# Tuning an antibody Fv against ribosome-binding factor A

The target is ribosome-binding factor A from an Erysipelotrichia bacterium: MSLKKERLQSEILRHLTLIIRDDVKDSSVGYVTVTDVILNNDSSIAKVYVTFLDKYNKDEYRLAALNKAKGLIRSKLSKKLTIRKCPEIIFVLDTSLQKANRIDEIISQLNKEEEK

The starting Fv: VH: EVQLVESGGGLVKPGGSLKLSCAASGFTFSSFMMSWVRQTPEKRLEWVAMINSGGGDTYYPDSVKGRFTISRDNAKNTLYLQMSSLRSEDTAMYYCARLEIGSYLAYWGQGTLVTVSS VL: DIQMTQSPASQSASLGESVTITCLASQTVSKVLAWYQQKPGKSPQLLIYAARVLADGVPSRFSGSGSGTKFSFKISSLQAEDFVSYYCQQLYNGTMTFGGGTKLEIK

Structure prediction before any mutation:
Amino acid sequence: MSLKKERLQSEILRHLTLIIRDDVKDSSVGYVTVTDVILNNDSSIAKVYVTFLDKYNKDEYRLAALNKAKGLIRSKLSKKLTIRKCPEIIFVLDTSLQKANRIDEIISQLNKEEEK
Amino acid sequence: EVQLVESGGGLVKPGGSLKLSCAASGFTFSSFMMSWVRQTPEKRLEWVAMINSGGGDTYYPDSVKGRFTISRDNAKNTLYLQMSSLRSEDTAMYYCARLEIGSYLAYWGQGTLVTVSS
Amino acid sequence: DIQMTQSPASQSASLGESVTITCLASQTVSKVLAWYQQKPGKSPQLLIYAARVLADGVPSRFSGSGSGTKFSFKISSLQAEDFVSYYCQQLYNGTMTFGGGTKLEIK
Repeated sequence: MSLKKERLQSEILRHLTLIIRDDVKDSSVGYVTVTDVILNNDSSIAKVYVTFLDKYNKDEYRLAALNKAKGLIRSKLSKKLTIRKCPEIIFVLDTSLQKANRIDEIISQLNKEEEK
Repeated sequence: EVQLVESGGGLVKPGGSLKLSCAASGFTFSSFMMSWVRQTPEKRLEWVAMINSGGGDTYYPDSVKGRFTISRDNAKNTLYLQMSSLRSEDTAMYYCARLEIGSYLAYWGQGTLVTVSS
Repeated sequence: DIQMTQSPASQSASLGESVTITCLASQTVSKVLAWYQQKPGKSPQLLIYAARVLADGVPSRFSGSGSGTKFSFKISSLQAEDFVSYYCQQLYNGTMTFGGGTKLEIK
């Protein structure tokens, strides 16, 4: 991945963080954190990875609410970018910790079986 | 200008209770999650509580869970920390901090000192 | 809980040198990592968030990098005011933890 693409991804992440804070008024989105931005090869699509800080497992609801606002979010983003073409925005859940925890659960279950 | 001013610290004996306050100004307090972070005499930073913008969801590390209660009064722009069953290891400077989207703390108060000693 | 192991605990350096501070997370925190500066007698001040994004007003001699479990913080061309303490912080999975801190001292 080129240094120029990495800088654009960081710039997009910075702008999205502020846009979501300031311009997304739908309370059903909840507290969202942008964890990463990954551009495709021609920078036409940005995958925006997010997590939600919530005690209840309603991530699908919050993601759907965030995606309802993606037109507004992309419009605000396009005004902040120095490039002529703003990428399409796709919000996806960051499941990195859930994957790590699932592996730990499997190892714990195997250890319990060995103790029997 | 965003300002956070803590108060209510002091000397308390082990097993005692204390309630801290944080007065917020310069921003729409009801729009932000808030946090308490303490700094021990060894200069370690430890998170002790977070609360969502509406006050309905609270979060604690295991070290204080059941002993500390975070709350807020959005009409008074004030954040609180009720501490009970205090221990010597709770001795610290307690900071009020605003939690930003993106999971960082851009604004901190000056802190209020809590000393738990016989 | 995600433990953050910050190294070194202290570092001596001269004006104009560069230093690097490392934080290791016990589990992935993706890029949800911040760096703070703390001057004596003051509260911490944000320098970097999202592992690499400079906060407003922070000089460009500060930089950050990393993702997952290993993160680096660099100060290029050290100035006199940089010889203070630094901390990393994560809040990826709903619990916040800080590194143990690094005190930077002038040689």

The site spans a helical face of the target (S10 to R21), a strand (V32 to D36), loop residues including Y31 and L53 to K55, and a patch around D94 and L97. Binder residues are marked VH or VL, and numbering is sequential along each chain.

All structures and binding effects here come from computation, not measurement. Each trial mutates the template, the best design so far.

## Trial 1: VH M33F and VH G102N

Q: How is predicted binding affected by VH M33F and VH G102N?

A: Positively, by a wide margin, and this becomes the template. VH F33 keeps methionine's contacts with target Y31 and L53, adding target D54 and a backbone hydrogen bond to Y31. Where glycine only grazed the surface, VH N102 hydrogen-bonds to target T17 and the backbone of V32 and V34. A broad ring and a polar amide plausibly both help, but their shares cannot be separated.

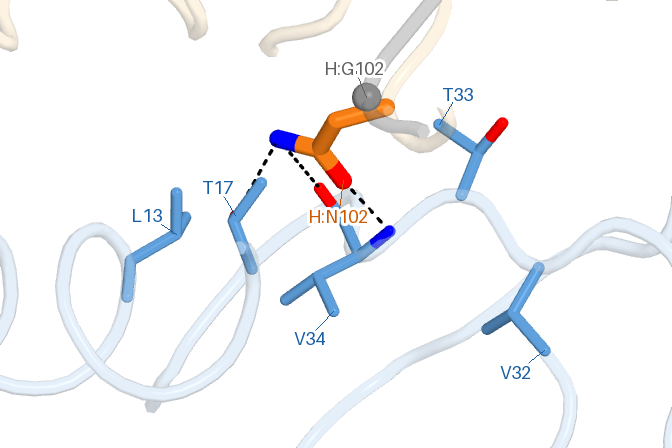
VH G102N beside target T17, V32 and V34, with the old side chain gray, the new one orange and target residues blue. Dashes in these pictures mark polar contacts in a single prediction; a bond that most other predictions lack is treated as absent in the text.

## Trial 2: VH Y104N and VL A50V

Q: Up, down, or flat: predicted binding after VH Y104N and VL A50V?

A: Down, so the template stays. VH 104 loses its faint touch on target T17, and VL 50 trades target L13 for T35. VH F33 also loses its hydrogen bond to target Y31. Removing a ring or adding a branch may unsettle the neighboring loops.

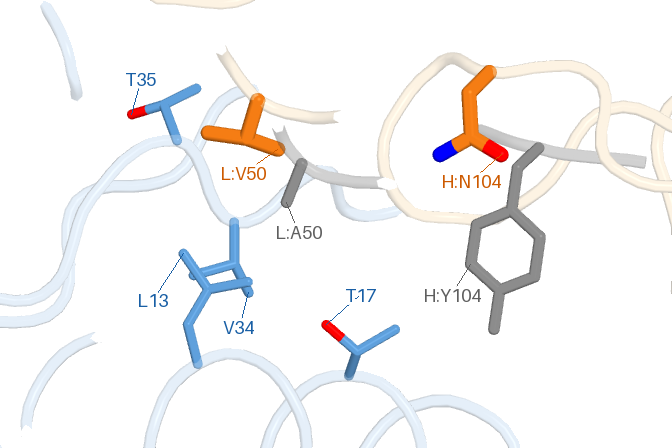
VL A50V and VH Y104N near target L13, T17 and T35.

## Trial 3: VH N102G and VL V53L

Q: Is the Fv predicted to bind better with VH N102G and VL V53L?

A: No, worse. Glycine gives up the hydrogen bonds of VH N102, while VL L53 meets only target R14, as valine did. The salt bridge from VH E100 to target R21 also disappears. The likely problem is polar contacts lost with little in return.

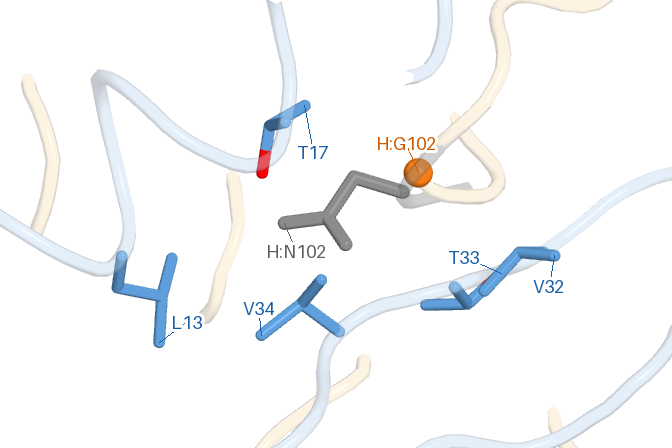
VH N102G near target T17, V32 and V34.

## Trial 4: VH L99V, VH N102P and VL Y92D

Q: Do VH L99V, VH N102P and VL Y92D disrupt the modelled association?

A: Yes, severely. VH V99 holds target Y31 as leucine did, but VH P102, lacking both the side-chain amide and a backbone NH, loses asparagine's hydrogen bonds. VL Y92 lay against target T51, D94 and L97, hydrogen-bonding to the last two. Aspartate, short and probably repelled by target D94, keeps none of this.

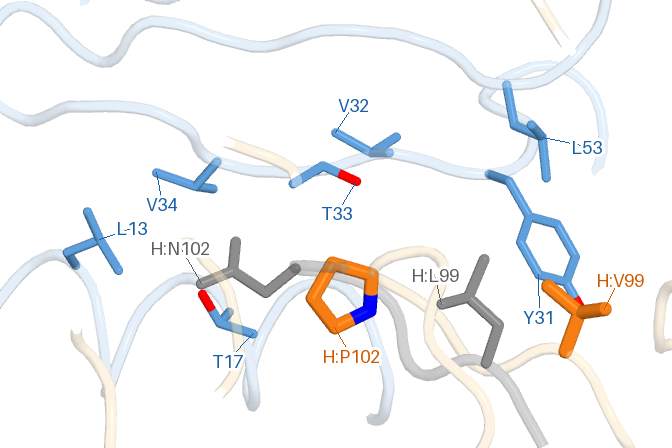
VH N102P and VH L99V near target T17, Y31 and T33.

## Trial 5: VH L99F and VL Y92T

Q: Say we engineer in VH L99F and VL Y92T. Gain, loss, or no real change in predicted binding?

A: Loss. VH F99 keeps target Y31 and adds L53, but VL T92 merely brushes target L97. Threonine has a hydroxyl, yet apparently lacks the reach to use it as tyrosine does.

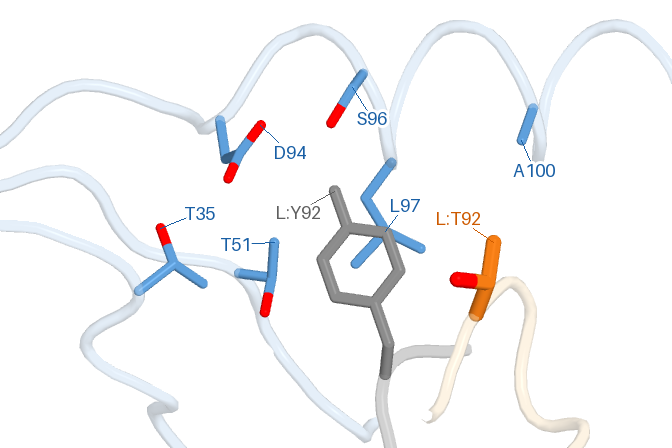
VL Y92T near target T51, D94 and L97.

## Trial 6: VL L91G and VL Y92E

Q: What do VL L91G and VL Y92E do to predicted binding?

A: They weaken it greatly. The complex cannot be modelled reliably, so the new contacts are unknown. The mutations remove a leucine that met target L53 and put an acid in place of the tyrosine beside target D94. Either could be costly.

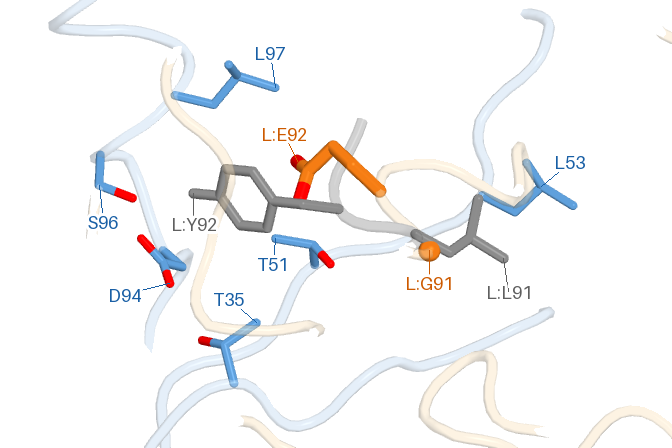
VL Y92E and VL L91G near target L53, D94 and L97.

## Trial 7: VH L99F and VL Y92Q

Q: After VH L99F and VL Y92Q, is predicted binding up, down, or flat?

A: Down. VH F99 again adds target L53. VL Q92 reaches target L97 but loses T51, D94 and tyrosine's hydrogen bonds. A flexible amide seems a poor substitute for the ring, although VH L99F could share the blame.

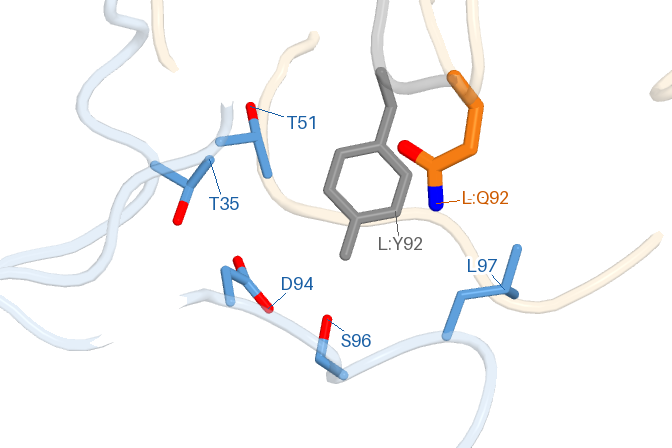
VL Y92Q near target T51, D94 and L97.

## Trial 8: VH S53F and VL T28Y

Q: Do VH S53F and VL T28Y make a better predicted binder?

A: No, a far worse one. VH F53 covers target G30 and Y31, where serine hardly reached Y31. However, VL 28 keeps only S96 of target S96 and L97, and VH Y59 loses its hydrogen bonds to the backbone of target L53 and K55. One or both rings may be too bulky.

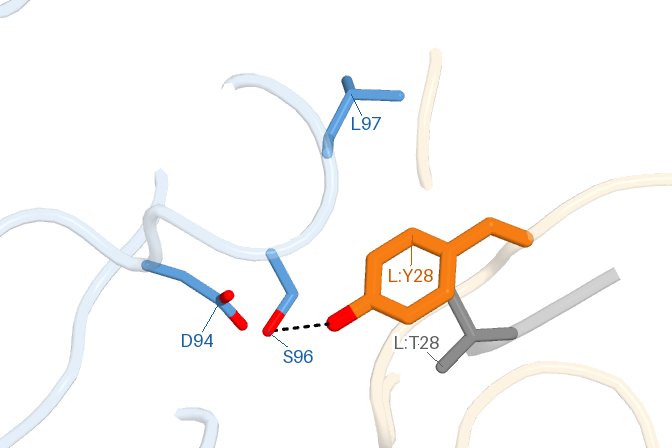
VL T28Y near target S96 and L97.

## Trial 9: VH N102L and VL S30N

Q: Is the modelled association disrupted by VH N102L and VL S30N?

A: Yes. VH L102 touches only target T17 and loses asparagine's hydrogen bonds, suggesting that hydrophobic bulk does not suit this strand edge. VL N30 keeps serine's hydrogen bond to target D94 and adds contact with T35, but VH E100 loses its salt bridge to target R21.

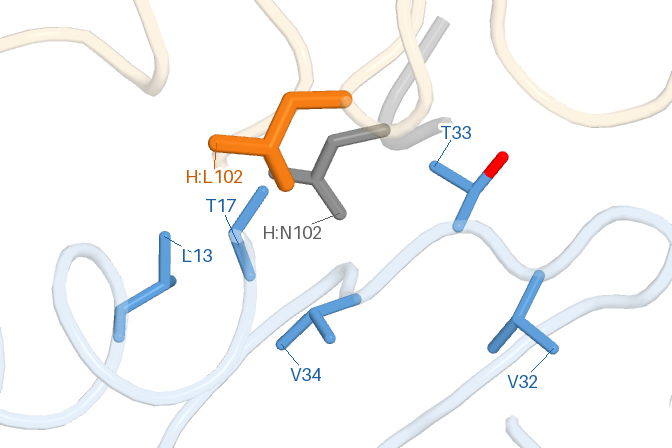
VH N102L near target T17, V32 and V34.

## Trial 10: VH I101E, VL L54I and VL G94P

Q: Suppose we introduce VH I101E, VL L54I and VL G94P. Predicted gain, loss, or no real change?

A: A large loss. VH I101 sat among target T17, I20, R21 and Y31. Glutamate keeps only the last two and forms no salt bridge, so its charge probably fits poorly. VL 54 stays clear of the target, while VL 94 loses a faint touch on target L53 and VL L91 also lets go of that residue.

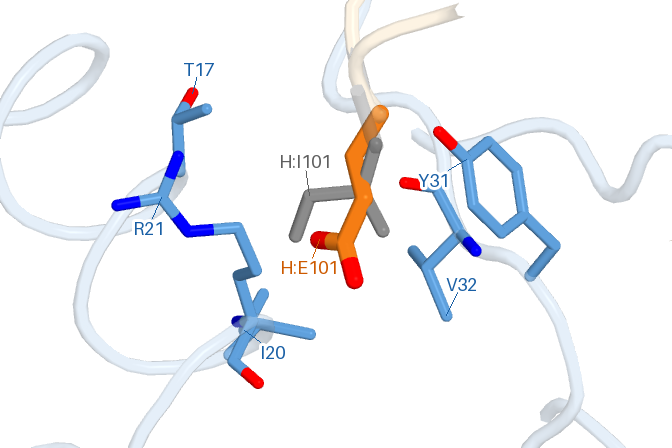
VH I101E among target T17, I20, R21 and Y31.

## Trial 11: VH F33Y and VH I101L

Q: How does predicted binding respond to VH F33Y and VH I101L?

A: Very negatively. VH L101 keeps isoleucine's partners and adds a backbone hydrogen bond to target Y31. VH Y33 loses its own bond to that residue and its contact with target D54. The added hydroxyl may be unwelcome, but the contacts hardly explain so large a drop.

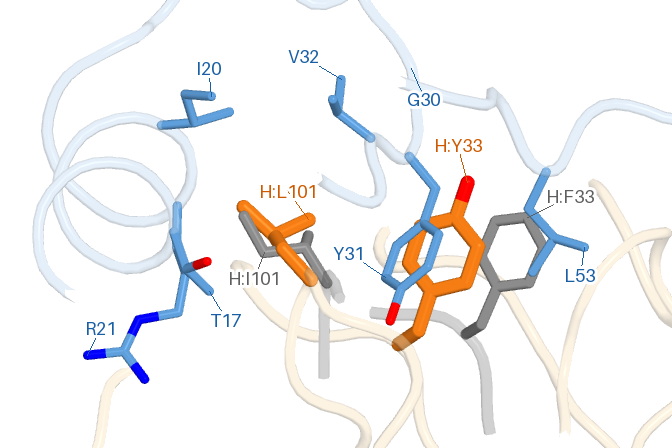
VH I101L and VH F33Y near target R21, Y31 and L53.

## Trial 12: VH I101S and VL Y92F

Q: Up, down, or flat: computed binding with VH I101S and VL Y92F?

A: Sharply down. Of isoleucine's partners, the small, polar VH S101 retains only target R21. VL F92 still lies against target T51, D94 and L97, but without a hydroxyl it loses the hydrogen bonds. Both losses may contribute.

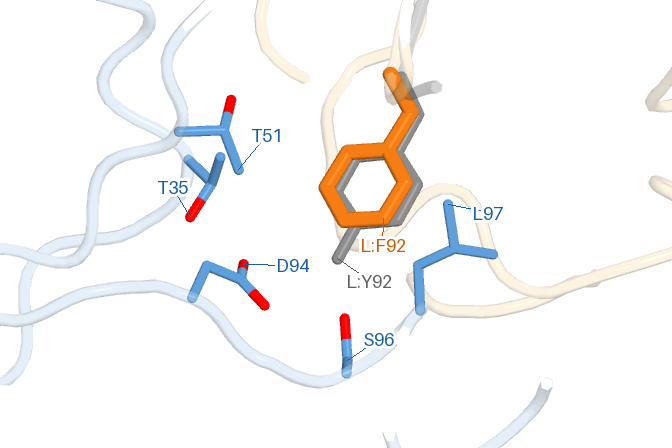
VL Y92F near target T51, D94 and L97.

## Trial 13: VH I101F and VL V53I

Q: Is binding expected to be better with VH I101F and VL V53I?

A: Yes, better, and both mutations enter the template. VH F101 trades target T17 for V32 while keeping I20, R21 and Y31. VL I53 extends from target R14 to S10 and L13. Fuller hydrophobic coverage of the helix and strand seems to outweigh some lost VL contacts with target S96 and L97.

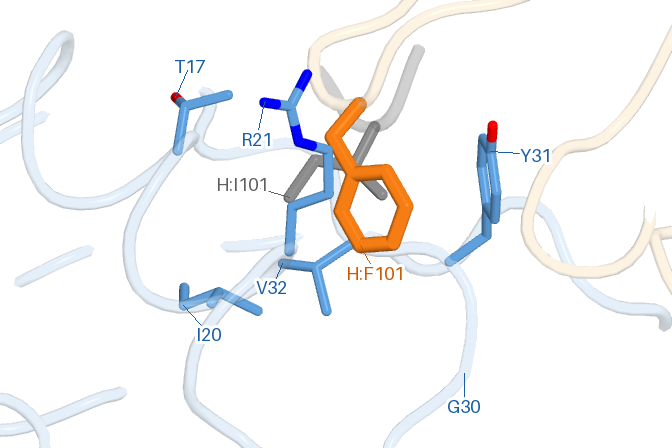
VH I101F among target I20, R21, Y31 and V32.

## Trial 14: VH S53V, VH N102G and VL K31S

Q: Do VH S53V, VH N102G and VL K31S disrupt the predicted association?

A: No, they promote it, and all three join the template. VH V53 rests against target Y31, which serine only skimmed, while VL S31 gives up lysine's salt bridge to target D36. VH G102 swaps asparagine's contacts for a backbone hydrogen bond to target T33. VH F101 also bonds to T33 and shifts from target I20 and Y31 onto T17 and L18. Glycine may let the loop settle around this ring, which was absent in trial 3.

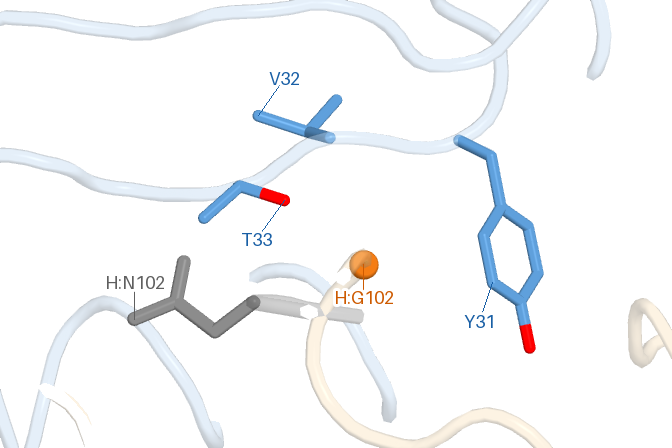
VH N102G near target Y31, V32 and T33, with the old binder laid onto the new pose.

## Trial 15: VH F33M, VH F101Y and VL I53V

Q: Say we make VH F33M, VH F101Y and VL I53V. Gain, loss, or no real change in modelled binding?

A: A large loss. VH M33 no longer reaches target D54, and VL V53 loses target S10 and L13. VH Y101 keeps target T17, L18 and R21 but drops the backbone bond to T33. With three positions each giving something up, none can be singled out.

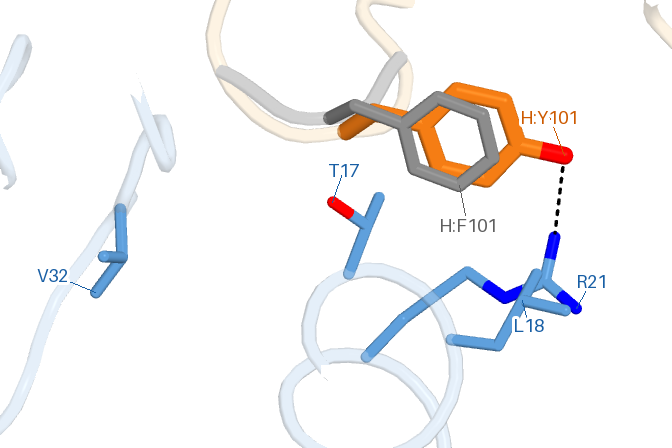
VH F101Y near target T17, L18 and R21.

## Trial 16: VH F33M, VH F101I and VL S31K

Q: How is predicted binding affected by VH F33M, VH F101I and VL S31K?

A: Negatively, and heavily so. VH M33 again misses target D54. VH I101 leaves target T17, L18 and T33 for Y31 and V32, keeping R21. VL K31 restores the salt bridge to target D36, which apparently cannot make up for the two missing rings.

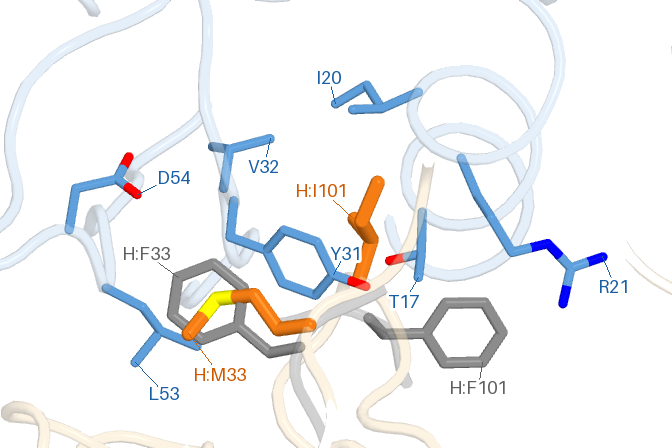
VH F101I and VH F33M near target R21, Y31 and L53.

## Trial 17: VH F33M, VH G54D and VL I53V

Q: Does predicted binding go up, go down, or stay flat with VH F33M, VH G54D and VL I53V?

A: Far down. VH 54 makes no lasting contact as either residue. VH M33 loses target D54, VL V53 retreats to target R14 alone, and VH F101 loses its bond to target T33. Every reversal of VH M33F fares badly, suggesting that the ring matters, though it is never tested alone.

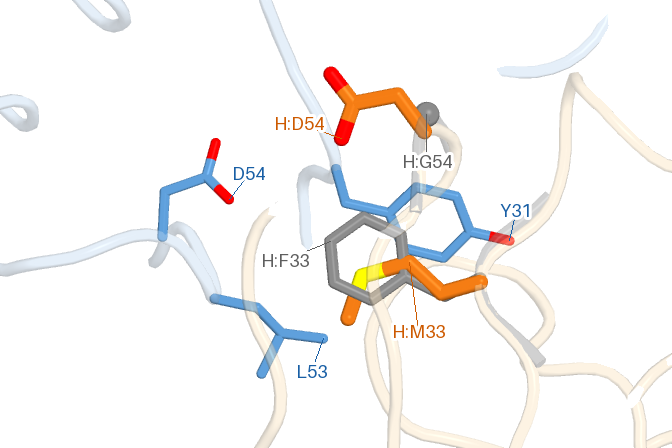
VH F33M and VH G54D near target Y31, L53 and D54.

## The final design

The best design comes from trial 14: VH: EVQLVESGGGLVKPGGSLKLSCAASGFTFSSFFMSWVRQTPEKRLEWVAMINVGGGDTYYPDSVKGRFTISRDNAKNTLYLQMSSLRSEDTAMYYCARLEFGSYLAYWGQGTLVTVSS VL: DIQMTQSPASQSASLGESVTITCLASQTVSSVLAWYQQKPGKSPQLLIYAARILADGVPSRFSGSGSGTKFSFKISSLQAEDFVSYYCQQLYNGTMTFGGGTKLEIK

It carries VH M33F, S53V and I101F, with VL K31S and V53I. Its modelled interface is confident, and it is predicted to bind far better than the start.

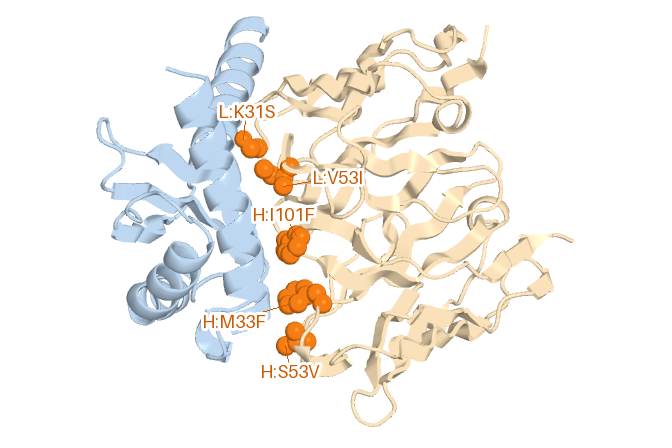
The final complex, with the target pale blue, the binder pale orange and side chains that differ from the start as orange spheres.

## What this target wants

Since mutations always come in groups, each preference is an inference. The predictions favor phenylalanine at VH 33, against target Y31, L53 and D54, and at VH 101, against target T17, L18 and R21. They also favor modest, branched hydrophobic residues: valine at VH 53 beside target Y31, and isoleucine at VL 53 along target S10, L13 and R14.

At VH 102, asparagine is favored alongside VH I101, whereas glycine serves in the final loop with VH F101. Tyrosine is preferred at VL 92, although it ends up touching only target L97. The final model keeps the salt bridge from VH E100 to target R21, while the one from VL 31 to target D36 appears dispensable.

The predictions disfavor designs with acids at VL 92, small polar or charged residues at VH 101, proline or leucine at VH 102, tyrosine at VH 33 or VH 101, or large rings at both VH 53 and VL 28.